Substitutions in a minibinder against a DUF4142 domain-containing protein

An arginine stands out on one helix of the target site, its long, positively charged side chain flanked by a lysine, a threonine and a leucine. The target is a DUF4142 domain-containing protein from Myxococcota, possibly a single domain of it, and the binder is a helical protein of 87 residues. All structures and outcomes here come from computation, and no affinity has been measured.

Target sequence: MATLVEKITAPDVHPQVIEGCMQLIESEVASKGGLSGAAVKAGYKVVKALKPGMIKSAVTKLLPDFATALQPMYEQSGASQAGADSGKKFSDYLVSNQEQAADALLTVTDAKAANASNKTLKKTYDRLRGGAKNHVTAAIPGLARTLGRFA

Starting binder sequence: DDEDELEEEFRELGIDELFDALFEFLEENRPEYDKDGGGSPEVFAFFLLWMIVLEALEEGEDDEFIAEILAEILKALKEILEEAKKQ

The two are predicted to dock like this:
């Protein structure tokens, strides 16, 4: 029985998982209309122009750690023993337990910030962290759909 | 030579001051962004900044690089809001 991280980082699957995450991000940016959509697109374009590949790099580095943090939920969903239904079970479980999933992801990023030596970046992370739970929770359904294709 | 007052406004700010300016801007203009029924600019700004900061923490990037990204994001947001107010 493969772990979640083993499944999504397998050499024949891993590039597709990363591309799926990037497509999720691009789709979210593209789907916003009005003033909100213009603002989102502009911010995304700035990051891509100033540091090409930065977002993909962040996704690539975070994904294994996130998968490891989600392993208890992968097991609780029954996905690890579901065979062909594993992706659907995991996805449905994440959607039903969005706050738990968000807490797991934030545990990873909190640890990265706590271990960092750059005081200014740690303070910046702390400012973002105040509202992070709500924002990350709201993003779980999209993440669930993306990971469910490969889990 | 083709720089404008916006670059001067943000040129000397550190990350902390740029975050203050960004959060203040988003809060002052929340009613305009919320008209779309989404509140989405704040959420996506969070995720973009979250990923930027996490990548910088991992790579050991310096503050000046992150400050440059923040300043350009804030400039872009201000321009878009100003364009929207013309309607």

The arginine is target Arg127. In the starting model, binder helix 2 lies against it, helix 3 runs through the largely nonpolar middle of the site, and helix 4 follows the target from Leu35 to Met54. Each variant is made from, and compared with, the best design so far, called the incumbent.

In the Phe23Ile/Phe65Trp/Ile80Leu variant, binding is expected to increase relative to the starting design. On helix 4, binder Leu80 reaches target Leu35 and Ala39 as well as Ala38, which the isoleucine already met. Binder Trp65 keeps target Lys51 but leaves Met54, and binder Ile23 gives up the phenylalanine's contact with target Arg127. Fuller coverage of the small alanines may explain the gain, although no substitution is tested alone. This variant becomes the incumbent.

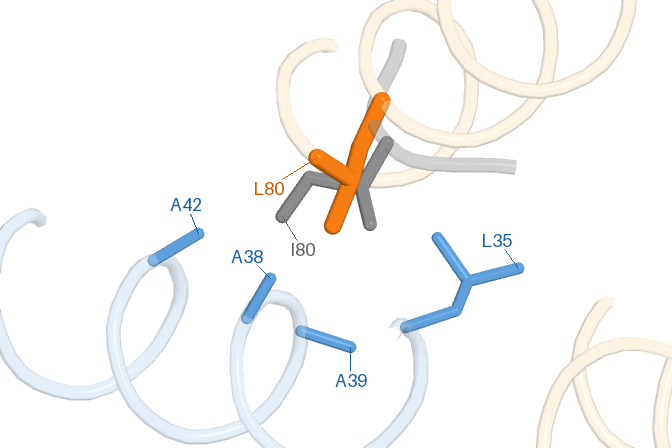
Binder Ile80Leu beside target Leu35, Ala38, Ala39 and Ala42, with the old side chain in gray, the new one in orange and target residues in blue. Dashes in these pictures mark polar contacts in a single prediction; the text goes by what most predictions agree on, which may be fewer bonds.

With Asp16Val/Ile69Glu/Glu72Ile, predicted binding weakens greatly. The binder cannot be placed with confidence, so only the old contacts are informative. Binder Asp16 forms salt bridges with target Lys123 and Arg127, binder Ile69 rests on target Leu50, and binder Glu72 lies along target Val46 and Leu50. Removing a paired charge and putting a new one against a leucine could both be costly.

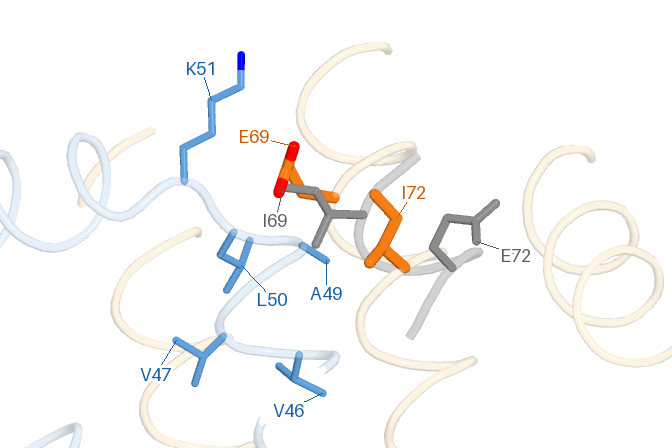
Binder Ile69Glu and Glu72Ile near target Val46, Val47, Leu50 and Lys51.

Under Pro41Leu, the modelled interface becomes stronger. In helix 3, binder Pro41 touches target Ser36, whereas the leucine meets Ala39. A longer nonpolar side chain plausibly covers this alanine better, and removing the proline may also ease the local backbone. The substitution is carried forward in the new incumbent.

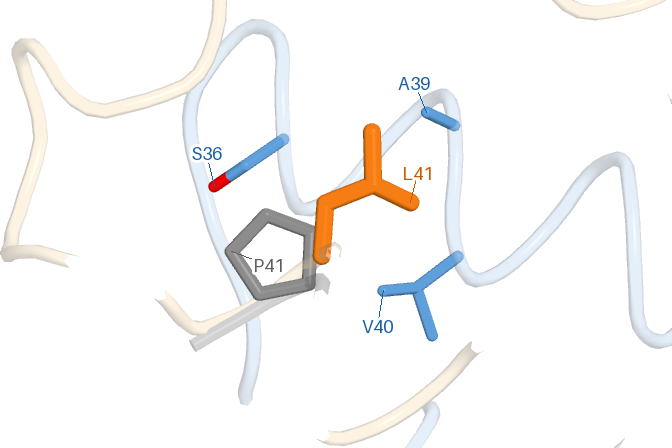
Binder Pro41Leu beside target Ser36, Ala39 and Val40.

The prediction for Asp16Val/Glu32Thr/Ala67Ser is that binding is sharply down. Binder Val16 touches target Thr120 but loses the salt bridges to Lys123 and Arg127 and a backbone hydrogen bond to Arg127. Binder position 32 only grazes target Leu35 in either form, and binder position 67 has no lasting contact. The missing carboxylate is therefore the likeliest cause.

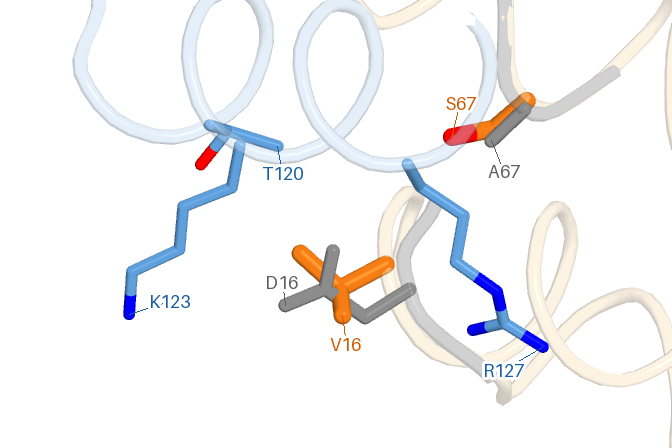
Binder Asp16Val and Ala67Ser, shown with target Thr120, Lys123 and Arg127.

Val53Ile lowers the computed affinity. Both binder side chains, in helix 3, lie against target Thr124 and Tyr125, so the local contacts do not explain the result. Elsewhere, binder Asp16 loses its salt bridge to target Arg127. The extra carbon may crowd a snug site and nudge the neighboring helix.

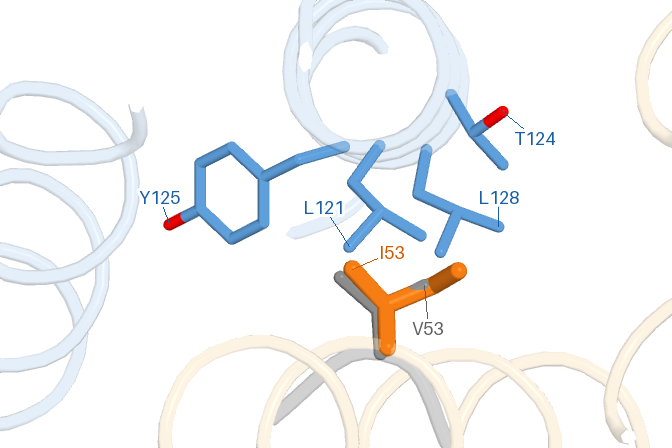
Binder Val53Ile among target Leu121, Thr124, Tyr125 and Leu128.

In the Leu57Ala variant, binding is expected to decrease relative to the incumbent. Binder Leu57, late in helix 3, spans target Lys112, Ala113 and Leu121, while the alanine meets only Ala116. Binder Asp16 and Phe19 also lose contacts with target Arg127. A methyl group appears too small to fill this space.

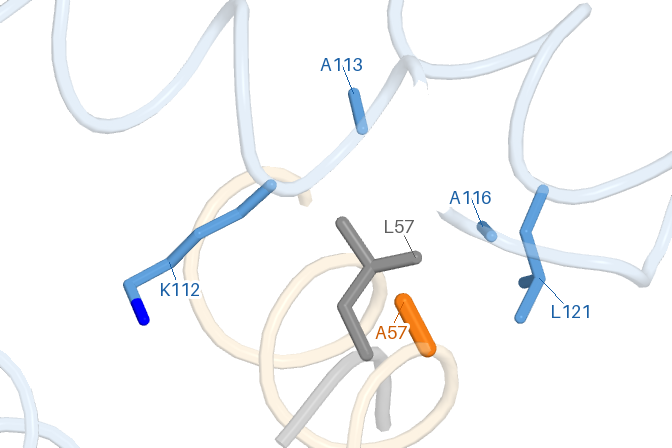
Binder Leu57Ala near target Lys112, Ala113, Ala116 and Leu121.

With Asp16Val/Asp20Glu/Glu68Asn, modelled binding weakens markedly. Binder Glu20 preserves the aspartate's salt bridge to target Arg127, but binder Val16 forfeits the polar contacts with target Lys123 and Arg127 and merely brushes Thr120. Binder Asn68 largely withdraws from target Leu50. Every variant carrying Val16 fares much worse, which implicates it without isolating it.

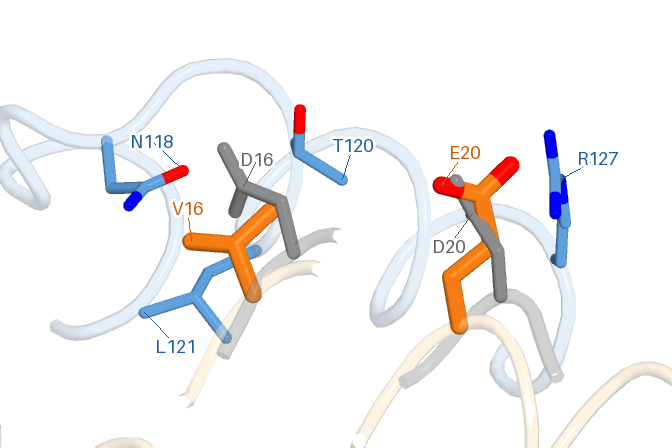
Binder Asp16Val and Asp20Glu near target Thr120, Leu121 and Arg127, with the old binder superimposed on the new pose.

Under Phe19Glu/Phe44Arg/Glu58Lys, the predicted interface becomes far weaker, and no reliable binding arrangement emerges. In the incumbent, binder Phe19 covers target Thr124, Arg127 and Leu128, and binder Phe44 covers target Val29, Val40 and Tyr44. Charged replacements would be expensive to bury at either site. Binder Glu58 pairs with target Lys112 and touches Lys61, so a lysine there could be repelled, despite the nearby target Asp65.

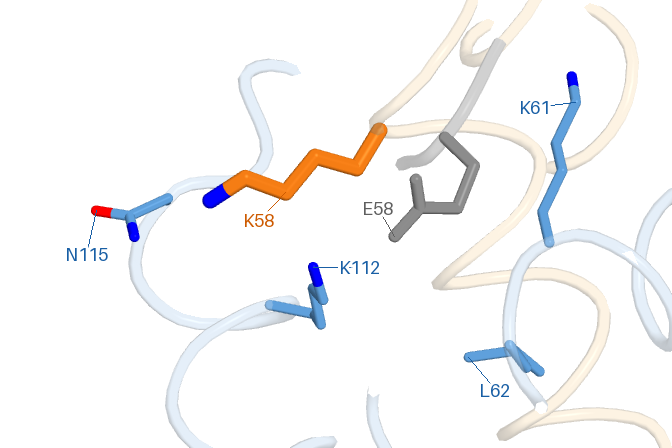
Binder Glu58Lys near target Lys61, Leu62, Lys112 and Asn115.

For Ile15Val/Phe19Glu/Phe46Ile, the computed result is that binding is steeply down. Again the position of the binder is uncertain. The variant shortens the binder side chain touching target Thr120, puts a charge at binder position 19, and removes the ring of binder Phe46 from target Leu128, Ala132, His135 and Val136. Losing both rings around target Leu128 probably leaves too little nonpolar contact.

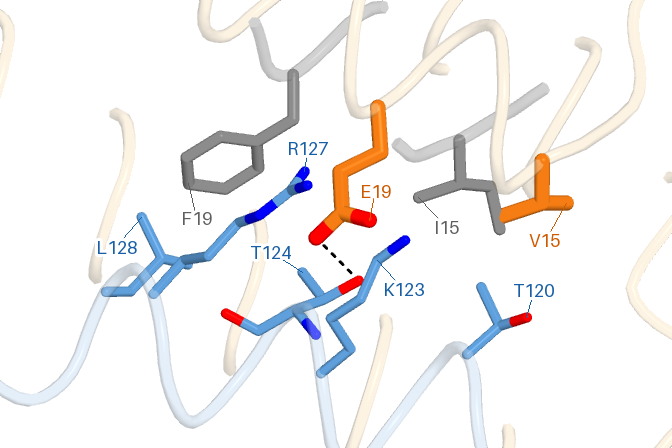
Binder Phe19Glu and Ile15Val near target Thr120, Lys123, Thr124, Arg127 and Leu128.

Phe19His/Glu55Thr/Leu57Val lowers the predicted affinity substantially. Binder His19 gains a hydrogen bond to target Thr124 but no longer reaches Leu128. Binder Thr55 lacks the glutamate's hydrogen bonds to target Ser57 and the Ala58 backbone, as well as its salt bridge to Lys61. The binder shifts, bringing its Val57 against target Lys61, Leu62 and Lys112, and binder Asp16 loses its salt bridges. The blame cannot be apportioned among these changes.

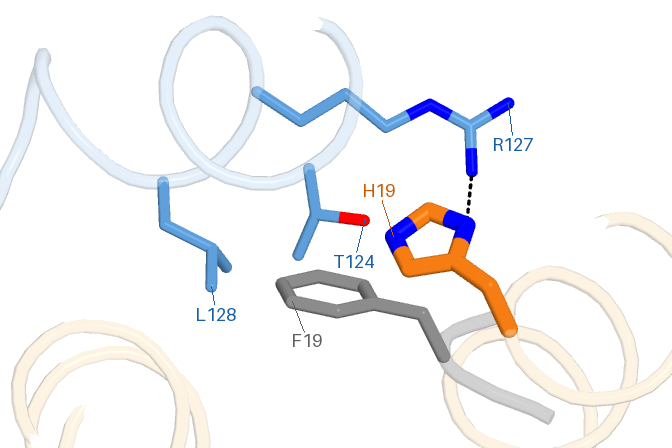
Binder Phe19His beside target Thr124, Arg127 and Leu128.

In the Phe46Leu variant, binding is expected to fall far below that of the incumbent. Binder Leu46 retains target Leu128 but falls short of Ala132, His135 and Val136, and binder Asp16 and Phe19 lose contacts with target Arg127. Because the substitution is made alone, it suggests that nonpolar character is insufficient here and that the reach and flat shape of the phenyl ring matter.

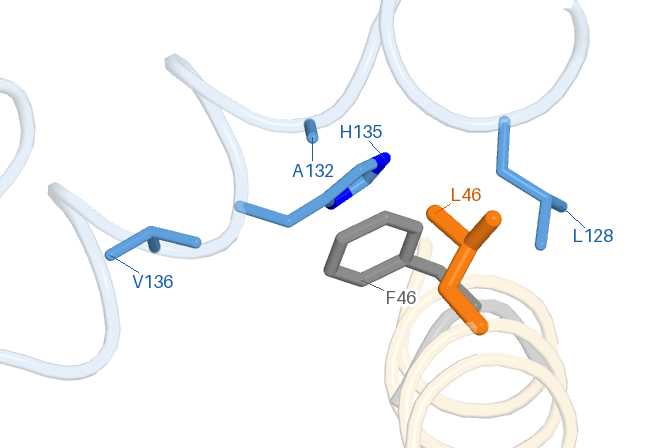
Binder Phe46Leu among target Leu128, Ala132, His135 and Val136.

With Leu54Phe/Ala56Asp/Glu68Asn, computed binding weakens. Binder Phe54 keeps target Leu62 but exchanges Thr109 for Lys112. Binder Asp56 loses the alanine's contact with target Leu121, and binder Asn68 scarcely meets target Leu50. The binder also shifts, perhaps because helix 3 must accommodate a bulkier ring and a charge beside a leucine.

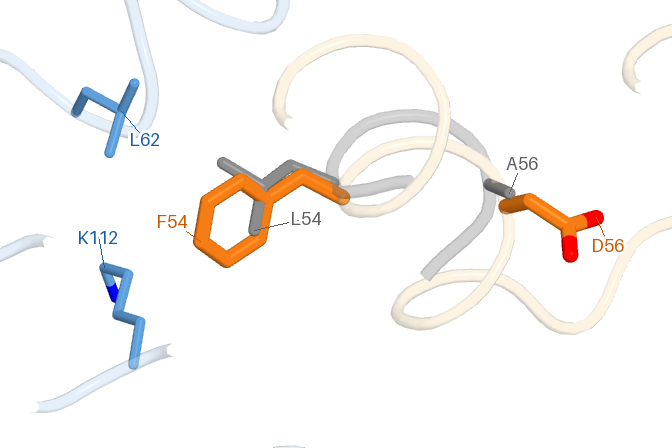
Binder Leu54Phe and Ala56Asp, shown with target Leu62 and Lys112 and with the old binder superimposed on the new pose.

Under Asp36Tyr/Phe46Tyr/Glu59Lys, the interface is predicted to become much weaker. In a binder loop, Tyr36 loses the aspartate's hydrogen bond to the target Ser36 backbone and finds no stable partner. Binder Tyr46 keeps target Leu128 and His135 but trades Ala132 and Val136 for Gly131, possibly to make room for its hydroxyl. Binder Lys59 brings a positive charge close to target Lys61. Any of these could contribute.

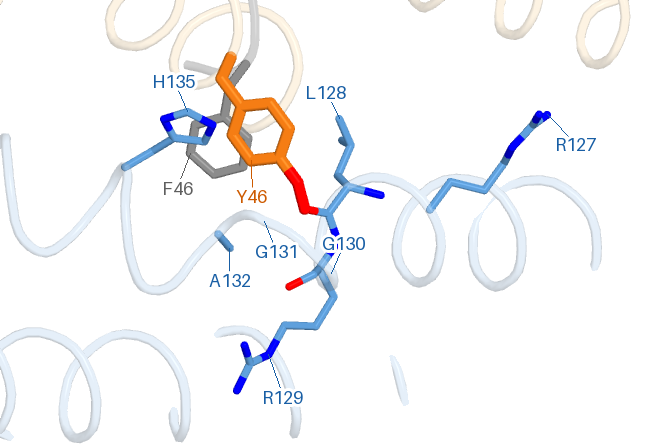
Binder Phe46Tyr near target Leu128, Gly131, Ala132 and His135.

The prediction for Asp20Glu/Glu24Asp/Leu77Trp is that binding is up. On helix 2, binder position 20 switches its salt bridge from target Arg127 to Lys123. Binder Asp24, at a previously unengaged position, pairs with Arg127, while binder Asp16 loses its bridge to that arginine. On helix 4, binder Trp77 keeps the leucine's contact with target Ala39 and adds a hydrogen bond to its backbone, something a leucine side chain cannot offer. The gain may come from either region, and all three substitutions pass into the new incumbent.

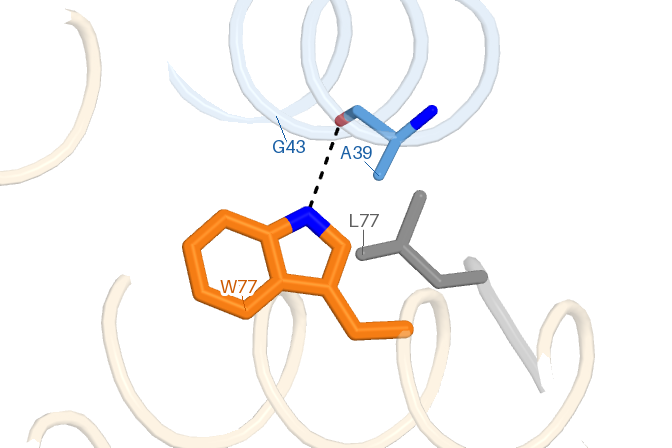
Binder Leu77Trp beside target Ala39 and Gly43.

Phe44Tyr/Ile73Asp/Trp77Glu greatly lowers the modelled affinity. Binder Tyr44 meets target Ala39 in place of Val40, Gly43 and Tyr44. Binder Asp73 forms a hydrogen bond to the target Gly43 backbone but gives up the isoleucine's nonpolar contact with Gly43 and Val46. Binder Glu77 stays beside target Ala39 without the tryptophan's hydrogen bond. This uncharged stretch of the target probably offers little to compensate for burying carboxylates.

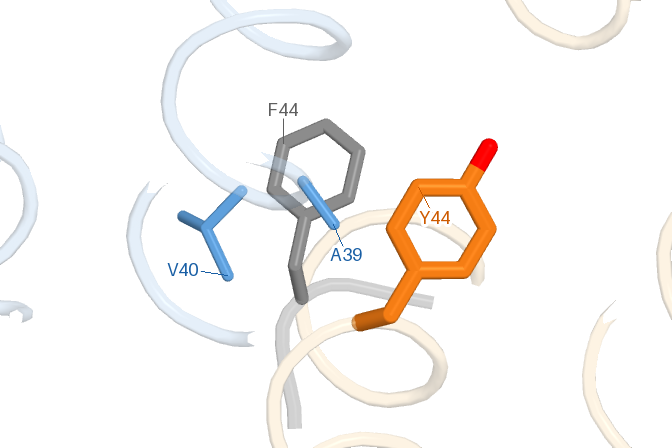
Binder Phe44Tyr near target Ala39 and Val40, with the old binder superimposed on the new pose.

In the Gly39Ser variant, binding is expected to decrease relative to the incumbent. Binder Gly39, in the loop before helix 3, has no persistent contact, whereas the serine touches target His135, and binder Glu42 gains a hydrogen bond to that histidine. These added contacts do not account for the loss. The loop may need a backbone conformation that glycine adopts more easily.

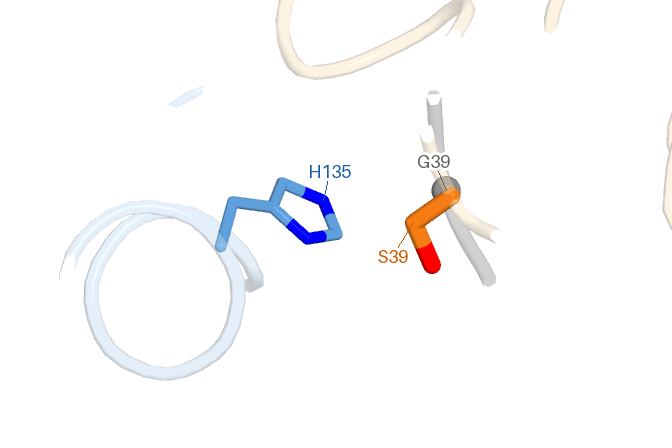
Binder Gly39Ser beside target His135.

The best design overall carries Asp20Glu/Phe23Ile/Glu24Asp/Pro41Leu/Phe65Trp/Leu77Trp/Ile80Leu. Its interface is modelled with confidence, and it is predicted to bind far better than the starting design.

Final binder sequence: DDEDELEEEFRELGIDELFEALIDFLEENRPEYDKDGGGSLEVFAFFLLWMIVLEALEEGEDDEWIAEILAEILKAWKELLEEAKKQ

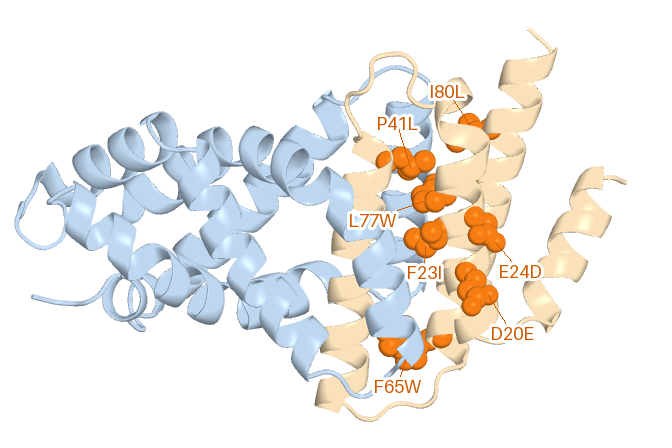
The final complex, with the target in pale blue, the binder in pale orange and side chains that differ from the start as orange spheres.

For this target, the predictions favor a nonpolar center bordered by acidic side chains. Single substitutions give the clearest guidance: the binder does best with phenylalanine at 46 against target Leu128 and Ala132, leucine at 41 against target Ala39 and Val40, compact valine at 53, leucine at 57 and glycine in the loop at 39.

Combined substitutions suggest, less firmly, keeping binder Phe19 and Phe44 and covering the target helix from Leu35 to Leu50 with binder Ile69, Ile73, Trp77 and Leu80. They also favor acids at binder positions 16, 20 and 24 near target Lys123 and Arg127, and glutamates at 55 and 58 near target Lys61. The predictions disfavor charges on the nonpolar face, lysines facing the target's own lysines, smaller side chains at binder positions 46 and 57, and added bulk at 53.